Mutating a nanobody against a Methanoregula formicica regulator

The target is a putative transcriptional regulator from Methanoregula formicica, with a CopG/Arc/MetJ DNA-binding domain and a metal-binding domain. The sequence used may cover only one domain.

Target: MGNRLNQWKDGGCNAMKVQQEQRGAMTVIYDYSQKSVWLTLEHVQHRYSGIIRASVRSQMTENLGMVVMLLKGQDDQCASLLEQLKAKKGVRSVNLTVIPPEQ

Starting nanobody: EVQLAESGGGLVEPGGSLRLSCAASGRISSIYSVGWGRQAPGKQRELVATIYDDGSIYYVDSVKGRFTISRDNAKNTVYLQMNSLKPEDTAVYYCNAVRSLGRSLRLLSWGQGTQVTVSS

Computed backbone of the complex, before any changes:
């Protein structure tokens, strides 16, 4: 059982090719006056278009903007997007709400 | 609710030119920006150019001086004139639109893409 969780490293099993798919929503709160954040969001929405199913941006207060992105895609792509946005100066928070797999 | 249709892609030799069109229909009032992105095989989609409602324009460095974005408001169409094409410009080109609802809400829509192939 434990080693089956490590099967990702074993090339002899087709189950090792199954990639985890994340479904959820990512909420980004950012300094609205930071022009560099706006441009980064444009780049990111192109770069990660394969996992972004919908995106809405809004100015929420005089100083804060919000982006909500509906995501469906590979775990590593979702994690990469999260890390890139968290690292951007002017981004106040990034949260991911995950829809759990069906049972 | 905005529908976008890209056209103008094709096969062209290095040094050649193509003009892409992004025609918008549906709920096109209050379009805030129209942009172009591209995706080469095996690569992530990247931003290429954006034109905003105030007329300001952004280009990524790799296309500056070769590509020109423009719009025709009467036709609700944005053009990407691509000159001096190189093999590395080979990609599916997508347009996107950002539309304002009210004063603060902006919605992103994508087109379906048009293939550009630059090869000798």
């Amino acid at each position: 059982m434990g080693n089956r969780l490590n099967q990702w490293k074993d090339g002899g099993c087709n189950a090792m090719k199954v990639q985890q798919e994340q479904r959820g929503a990512m909420t980004v709160i950012y300094d609205y006056s930071q022009k560099s954040v706006w441009l980064t969001l444009e780049h990111v929405q192109h770069r990660y278009s394969g996992i972004i199913r919908a995106s809405v941006r809004s100015q929420m207060t005089e100083n804060l903007g919000m982006v909500v992105m509906l995501l469906k895609g590979q775990d590593d792509q979702c994690a990469s997007l999260l890390e890139q946005l968290k690292a951007k100066k002017g981004v106040r928070s990034v949260n991911l709400t995950v829809i759990p797999p069906e049972q | 609710e905005v529908q976008l249709a890209e056209s103008g892609g094709g096969l062209v030799e290095p040094g050649g030119s193509l003009r892409l069109s992004c025609a918008a229909s549906g709920r096109i009032s209050s379009i805030y920006s129209v942009g172009w992105g591209r995706q080469a095989p095996g690569k992530q989609r990247e931003l290429v150019a954006t034109i905003y409602d105030d007329g300001s324009i952004y280009y990524v460095d790799s296309v500056k001086g070769r590509f020109t974005i423009s719009r025709d408001n009467a036709k609700n169409t944005v053009y990407l004139q691509m000159n001096s094409l190189k093999p590395e410009d080979t990609a599916v080109y997508y347009c996107n639109a950002v539309r304002s609802l009210g004063r603060s809400l902006r919605l992103l829509s994508w087109g379906q893409g048009t293939q550009v192939t630059v090869s000798s």

Residues are numbered sequentially along each chain, not by an antibody scheme. Nothing here has been made or tested, so all structures and binding effects are predictions.

The nanobody lays its framework against a helical stretch of the target. Its Gln44 rests on target Arg47, while its Arg45 hydrogen-bonds to Ser49 and, through the backbone, to Arg47. Binder Leu47 covers target Glu42, His43 and His46, and binder Trp110 meets Gln45, His46 and Ser49. From the loops, Tyr32 (CDR1) lies against target Trp38, Tyr58 (CDR2) against Leu39 and His43, and Ser104 (CDR3) reaches Ser58 on a strand.

Each variant is built on the template, the best design so far, and compared with it. Mutations always refer to the nanobody.

1. Y58D, V98K and S104G come together. Tyr58 rests on target Leu39 and hydrogen-bonds to His43, Val98 grazes Arg57, and Ser104 hydrogen-bonds to Ser58. The variant ranks far worse and has no reliable placement. Losing a ring and two hydroxyls could explain this, but the effects cannot be separated.

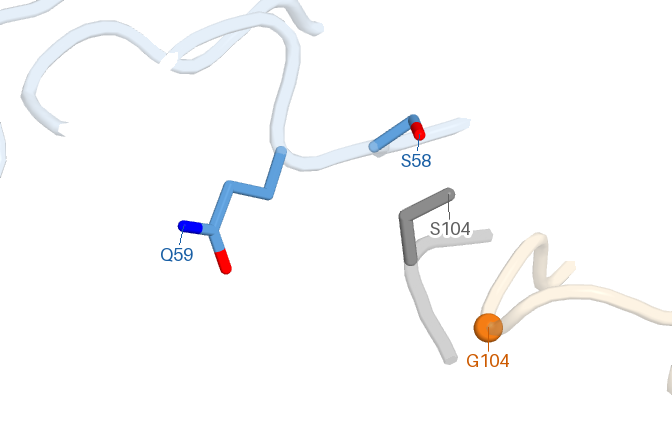
S104G near target Ser58 and Gln59, with the old side chain in gray, the new in orange and the target in blue. In every panel, a dashed line is a polar contact in that particular model; a bond that most other predictions lack is treated as absent in the text.

2. S33Q lengthens a CDR1 residue that has no consistent contact with the target. The predicted loss is large, and the binding pose becomes uncertain. The longer side chain may not fit this template, though the contacts offer no explanation.

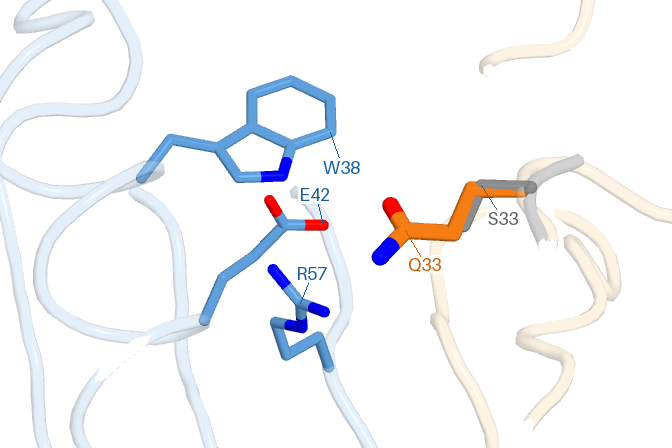
S33Q laid onto the earlier pose, with target Trp38, Glu42 and Arg57.

3. L105Y replaces a CDR3 leucine that brushes target Val56 and Arg57. The variant ranks about level, so the template stays. Tyr105 lies against Trp38 and forms a backbone hydrogen bond with Arg57, while binder Thr50 engages Glu42. These added contacts bring no net advantage.

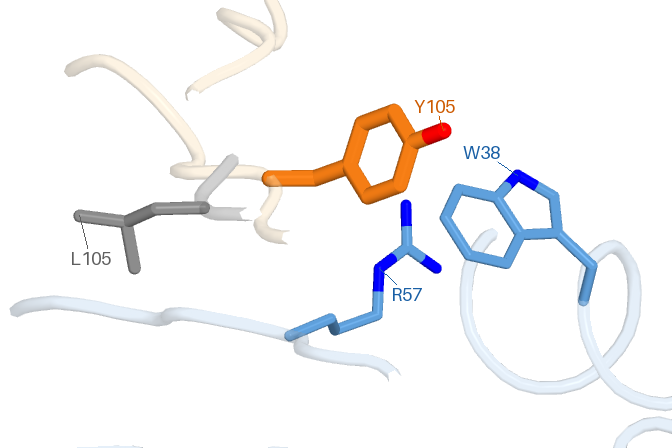
L105Y with target Trp38 and Arg57, the old binder laid onto the new pose.

4. S104N, on its own, exchanges the serine bonded to target Ser58 for an amide. The modelled interface deteriorates sharply, leaving no dependable pose. Asparagine can also hydrogen-bond, but perhaps cannot find the right geometry in this template.

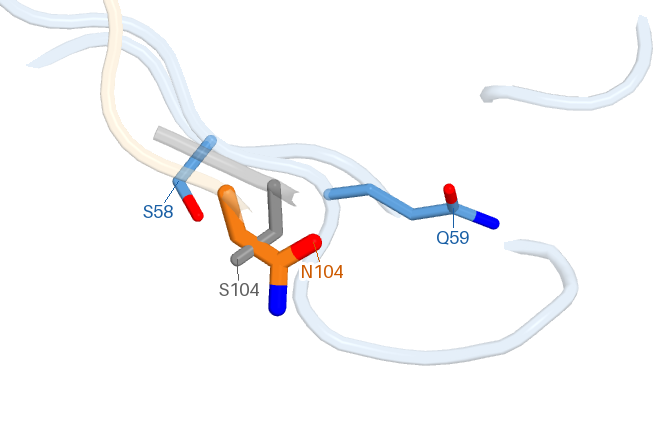
S104N beside target Ser58 and Gln59.

5. N96D puts a negative charge at the base of CDR3, where Asn96 lightly touches target His46. This is expected to be a much weaker binder, and it has no clear placement. Aspartate keeps the shape but loses the amide's hydrogen-bond donor, and its charge may be costly near target Glu42.

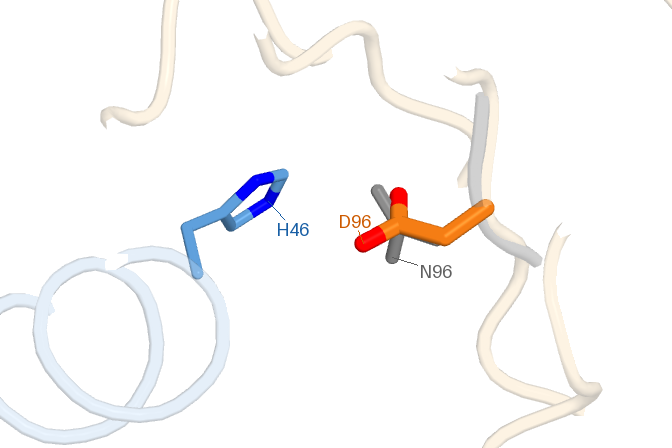
N96D laid onto the earlier pose, next to target His46.

6. R106D reverses the charge of a CDR3 residue that skims target Ser55 and Val56. The change is computed to be strongly unfavorable, with no settled pose. Such slight contacts explain little, although aspartate is generally poor at supporting an extended, strand-like backbone.

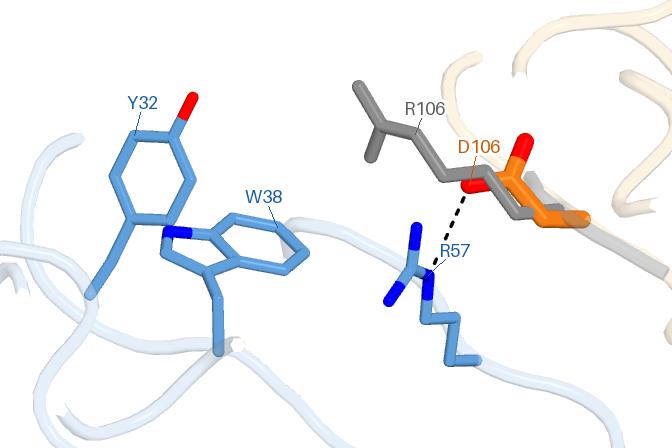
R106D, shown with the target's Tyr32, Trp38 and Arg57.

7. L105G removes the side chain that brushes target Val56 and Arg57. A large predicted loss follows, and the pose is uncertain. Since tyrosine is tolerated here, the position probably needs some bulk, or a backbone less flexible than glycine's.

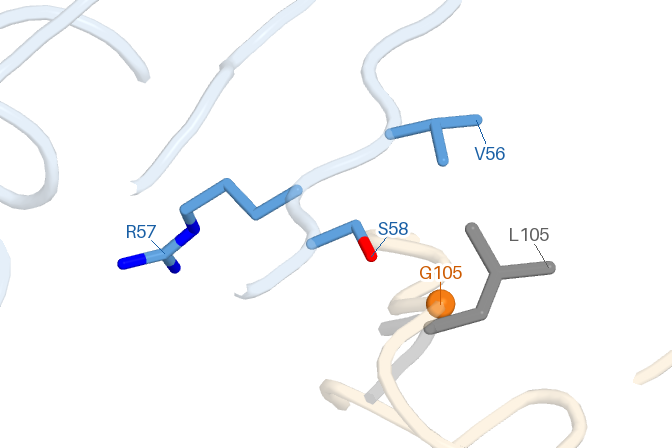
L105G laid onto the earlier pose, along target Val56, Arg57 and Ser58.

8. Y58M, V98F and L108R are combined. Tyr58 contacts target Leu39 and His43, Val98 only just reaches Arg57, and Leu108 has no lasting contact. The variant ranks worse and cannot be placed reliably. Methionine cannot reproduce tyrosine's hydroxyl bond to His43, but either other mutation could contribute.

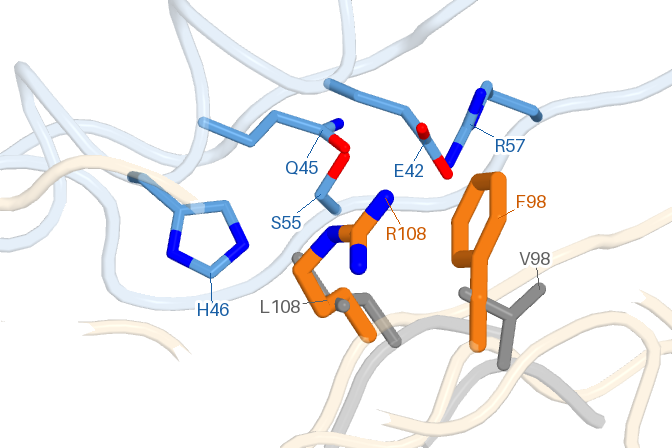
L108R and V98F laid onto the earlier pose, with target Glu42, Gln45, His46, Ser55 and Arg57.

9. T50D and Y52R alter two CDR2 residues at the fringe of target Glu42, while S104N again replaces the partner of Ser58. The modelled interface deteriorates badly, with no trustworthy pose. Asp50 could repel Glu42, though S104N alone already does comparable harm on this template.

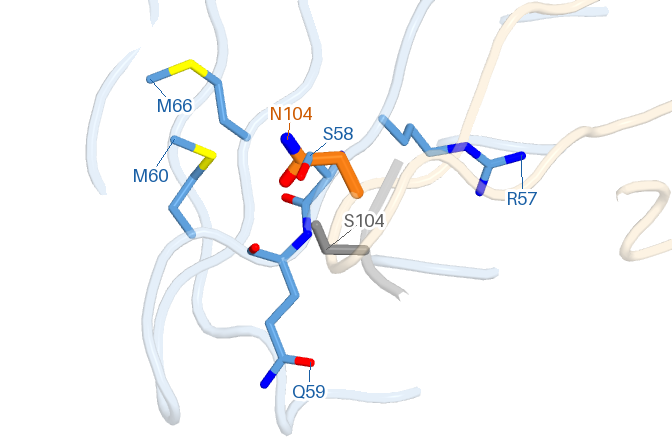
S104N laid onto the earlier pose, near target Arg57, Ser58 and Gln59.

10. V98W puts the largest side chain in place of the CDR3 valine that grazes target Arg57. The result is a large predicted gain, and this variant becomes the template. Trp98 settles against target Trp38, Gln45 and Ser55. Binder Tyr58 now also presses on His43 and Leu105 on Arg57, although binder Arg45 loses its backbone bond to Arg47. The indole probably fills space between helix and strand that valine leaves empty.

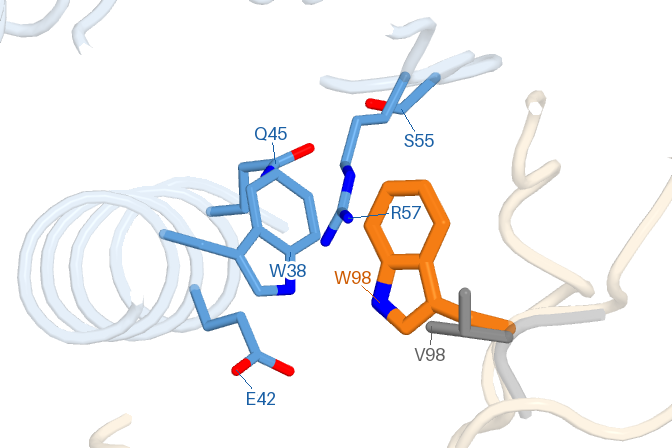
V98W among target Trp38, Glu42, Gln45, Ser55 and Arg57.

11. S56R, Y58N and N96Y come next. Ser56 has no regular partner, Tyr58 lies on target Leu39 and bonds to His43, and Asn96 now hydrogen-bonds to His46. Far weaker binding is predicted, without a definite pose. Two established contacts are disturbed at once, and Arg56 may also be repelled by target Lys35.

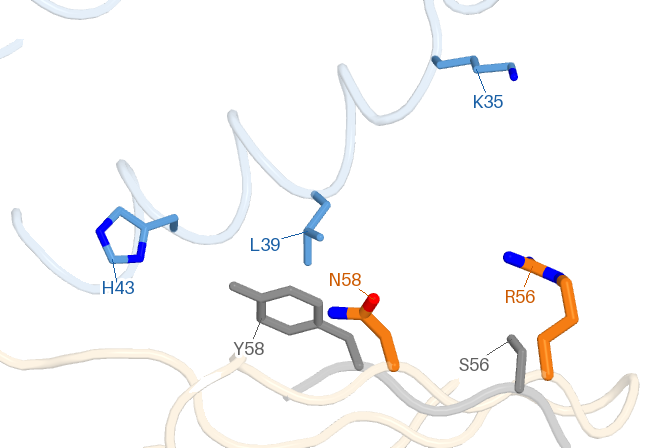
Y58N and S56R beside target Lys35, Leu39 and His43.

12. Y32F, N96D and S104I each remove a hydrogen-bond donor. Binder Tyr32 now only skims target Trp38 and Arg57, while Asn96 bonds to His46 and Ser104 to Ser58. The set is computed to be highly unfavorable, and its placement is unresolved. N96D is a suspect from variant 5, but isoleucine also lacks a polar group to offer Ser58.

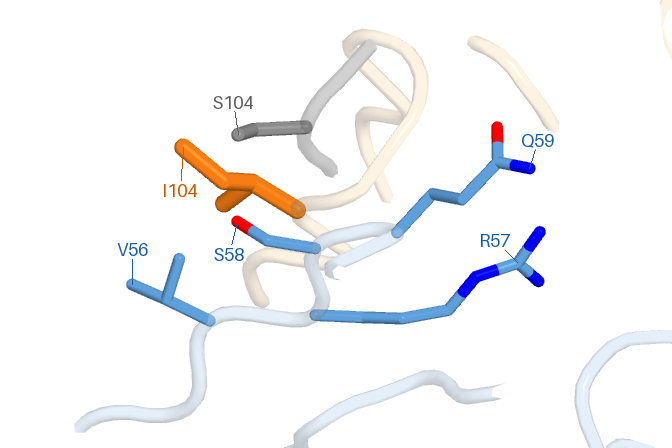
S104I laid onto the earlier pose, along target Val56 to Gln59.

13. S33Q, S104N and R106V are applied together. Ser33 now brushes target Glu42, Ser104 bonds to Ser58, and Arg106 grazes Ser55. The modelled interface improves, and all three mutations join Trp98 in the template. Gln33 hydrogen-bonds to Trp38 and Glu42, Asn104 keeps the Ser58 bond while leaning on Val56, and Val106 makes only light contact. In CDR2, Thr50 and Tyr52 engage Glu42 and Asp54 forms a salt bridge with Lys35, though Trp98 loses Gln45. S33Q and S104N each rank far worse alone on the starting design, so context matters. Trp98 may steady a pose that accommodates them, or the strand-favoring valine may help; no single mutation can take the credit.

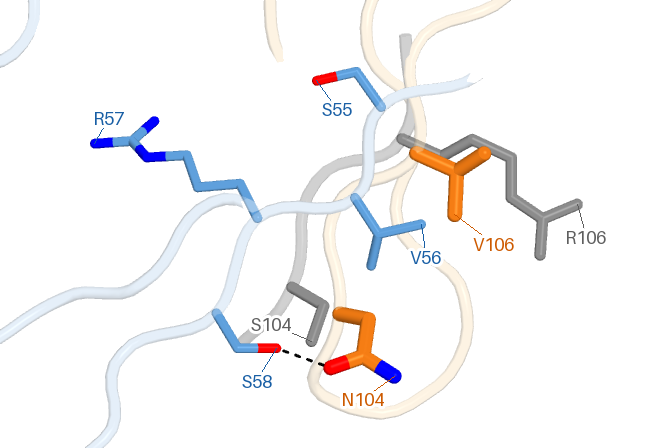
S104N and R106V along target Ser55, Val56, Arg57 and Ser58.

14. Y52I, N104T and L107P change three contact residues. Tyr52 lies on and hydrogen-bonds to target Glu42, Asn104 meets Val56 and Ser58, and Leu107 rests on Ser55, pairing with its backbone. The variant ranks much worse. Thr104 retains the Ser58 bond, but Ile52 loses steady contact and Pro107, lacking an amide hydrogen, loses the backbone bond. Binder Arg45, Thr50 and Tyr58 also lose hydrogen bonds, which new ones from Gln33 and Asn96 apparently cannot offset.

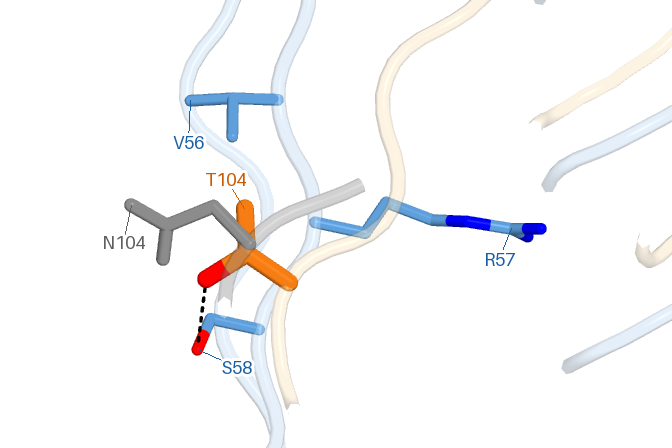
N104T beside target Val56, Arg57 and Ser58.

15. Y32D, Y52D and D54S span CDR1 and CDR2. Binder Tyr32 grazes target Arg57, Tyr52 bonds to Glu42, and Asp54 pairs with Lys35. The variant is expected to be a far weaker binder. None of the new residues holds a contact, and the bonds from Gln33 to Trp38, Thr50 to Glu42 and Tyr58 to His43 disappear. Repulsion between Asp52 and Glu42 is one plausible cause.

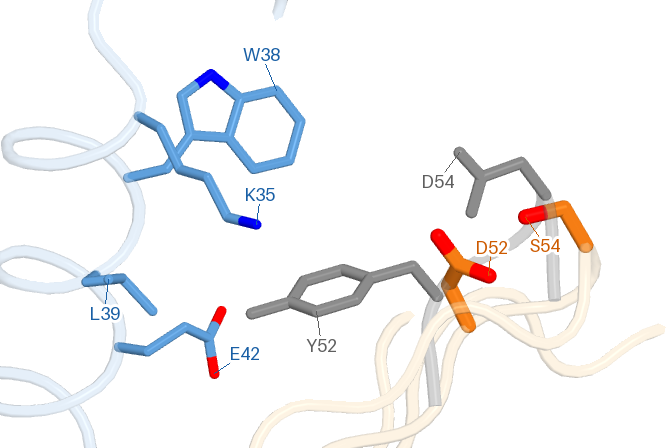
Y52D and D54S with target Lys35, Trp38, Leu39 and Glu42.

16. D54N neutralizes the aspartate paired with target Lys35. Predicted binding is essentially unchanged, and the template is kept. Asn54 has no stable contact, while Gln33 gains a bond to Arg57. The salt bridge seems dispensable, which hints that the loss in variant 15 lies mainly with the tyrosine replacements.

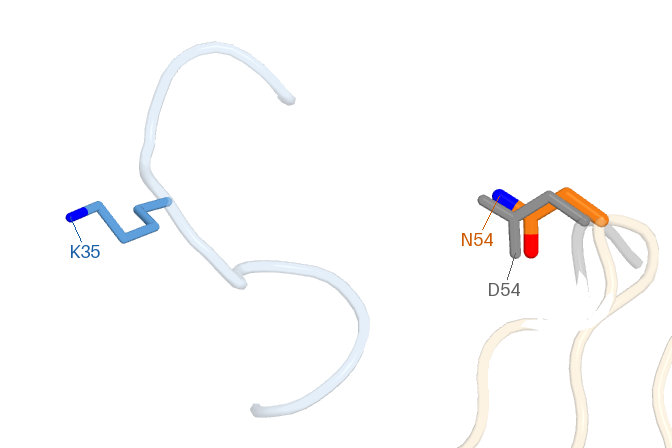
D54N next to target Lys35.

17. T50P replaces the threonine that hydrogen-bonds to target Glu42. The predicted loss is severe, and no pose is well supported. Proline removes the hydroxyl and may also distort the nanobody strand leading into CDR2.

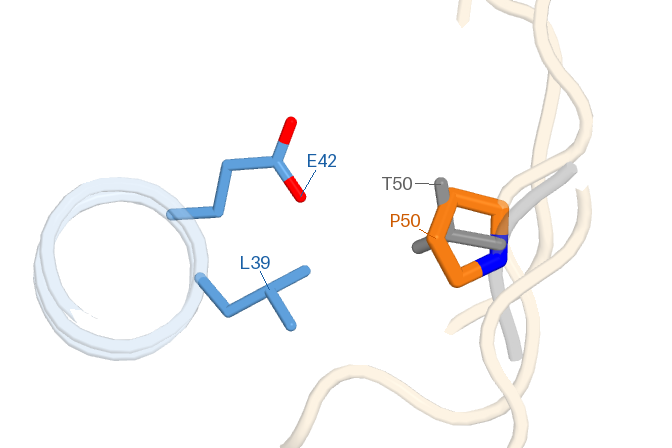
T50P near target Leu39 and Glu42.

18. Y58V, N96L and L105N act across the site. Tyr58 holds target Leu39 and His43, Asn96 bonds to His46, and Leu105 lies on Arg57, sharing a backbone bond. The variant ranks far below the template and has no firm placement. Neither valine nor leucine can hydrogen-bond to the histidines through its side chain, and Asn105 offers less nonpolar surface, so several causes are possible.

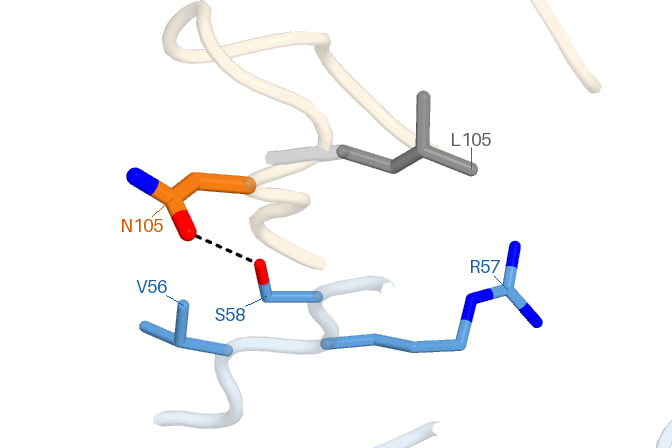
L105N along target Val56, Arg57 and Ser58.

19. L105Y returns, now replacing a leucine that rests on target Arg57 and bonds to its backbone. There is no clear predicted gain or loss, and leucine stays. Tyr105 keeps both interactions, binder Tyr32 gains a bond to Arg57, and Trp98 regains Gln45. A backbone bond plus side-chain bulk seems sufficient, and either residue supplies that.

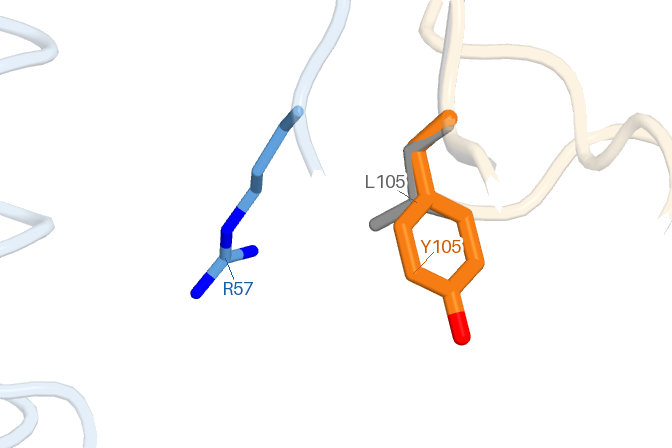
L105Y against target Arg57.

The best design overall is variant 13, carrying S33Q, V98W, S104N and R106V. It ranks far better than the start, and its interface is predicted with confidence.

Final nanobody: EVQLAESGGGLVEPGGSLRLSCAASGRISSIYQVGWGRQAPGKQRELVATIYDDGSIYYVDSVKGRFTISRDNAKNTVYLQMNSLKPEDTAVYYCNAWRSLGRNLVLLSWGQGTQVTVSS

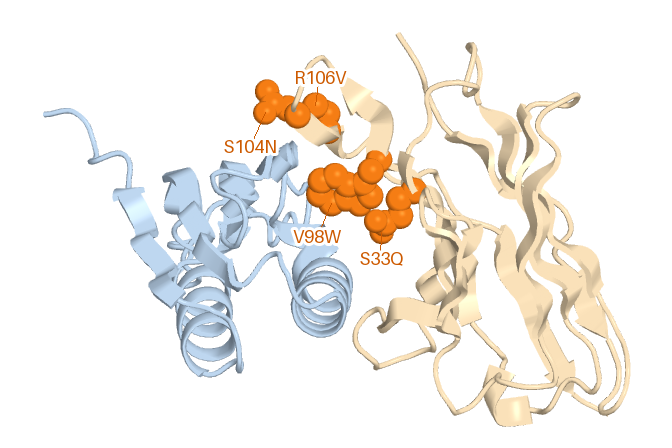
The whole final complex, with the target in pale blue, the nanobody in pale orange and the changed side chains as orange spheres.

The predictions favor a binder that holds the target's helical face and neighboring strand together. The clearest preference is tryptophan at binder position 98, which in the final design touches target Trp38 and Ser55 to Arg57. Along the strand, they favor backbone bonds from positions 105 and 107, leucine or tyrosine at 105, and a small polar partner for Ser58 at 104.

On the helical face, target Glu42 suits neutral hydrogen-bond donors: Gln33, Thr50 and Tyr52. Binder Tyr58 serves Leu39 and His43 with its ring and hydroxyl, although it is never mutated alone, and Asn96 serves His46. Framework Gln44, Arg45, Leu47 and Trp110 cover the stretch from target His43 to Ser49 and remain untested. The charge at position 54 appears optional.

The predictions disfavor aspartate at 96 or 106, glycine at 105 and proline at 50. On weaker evidence from combined mutations, they also disfavor acids near Glu42, proline at 107 and loss of Tyr52 or Tyr58. Gln33 and Asn104 are favored only as a pair alongside Trp98 and Val106, so they should not be assumed to transfer to another template.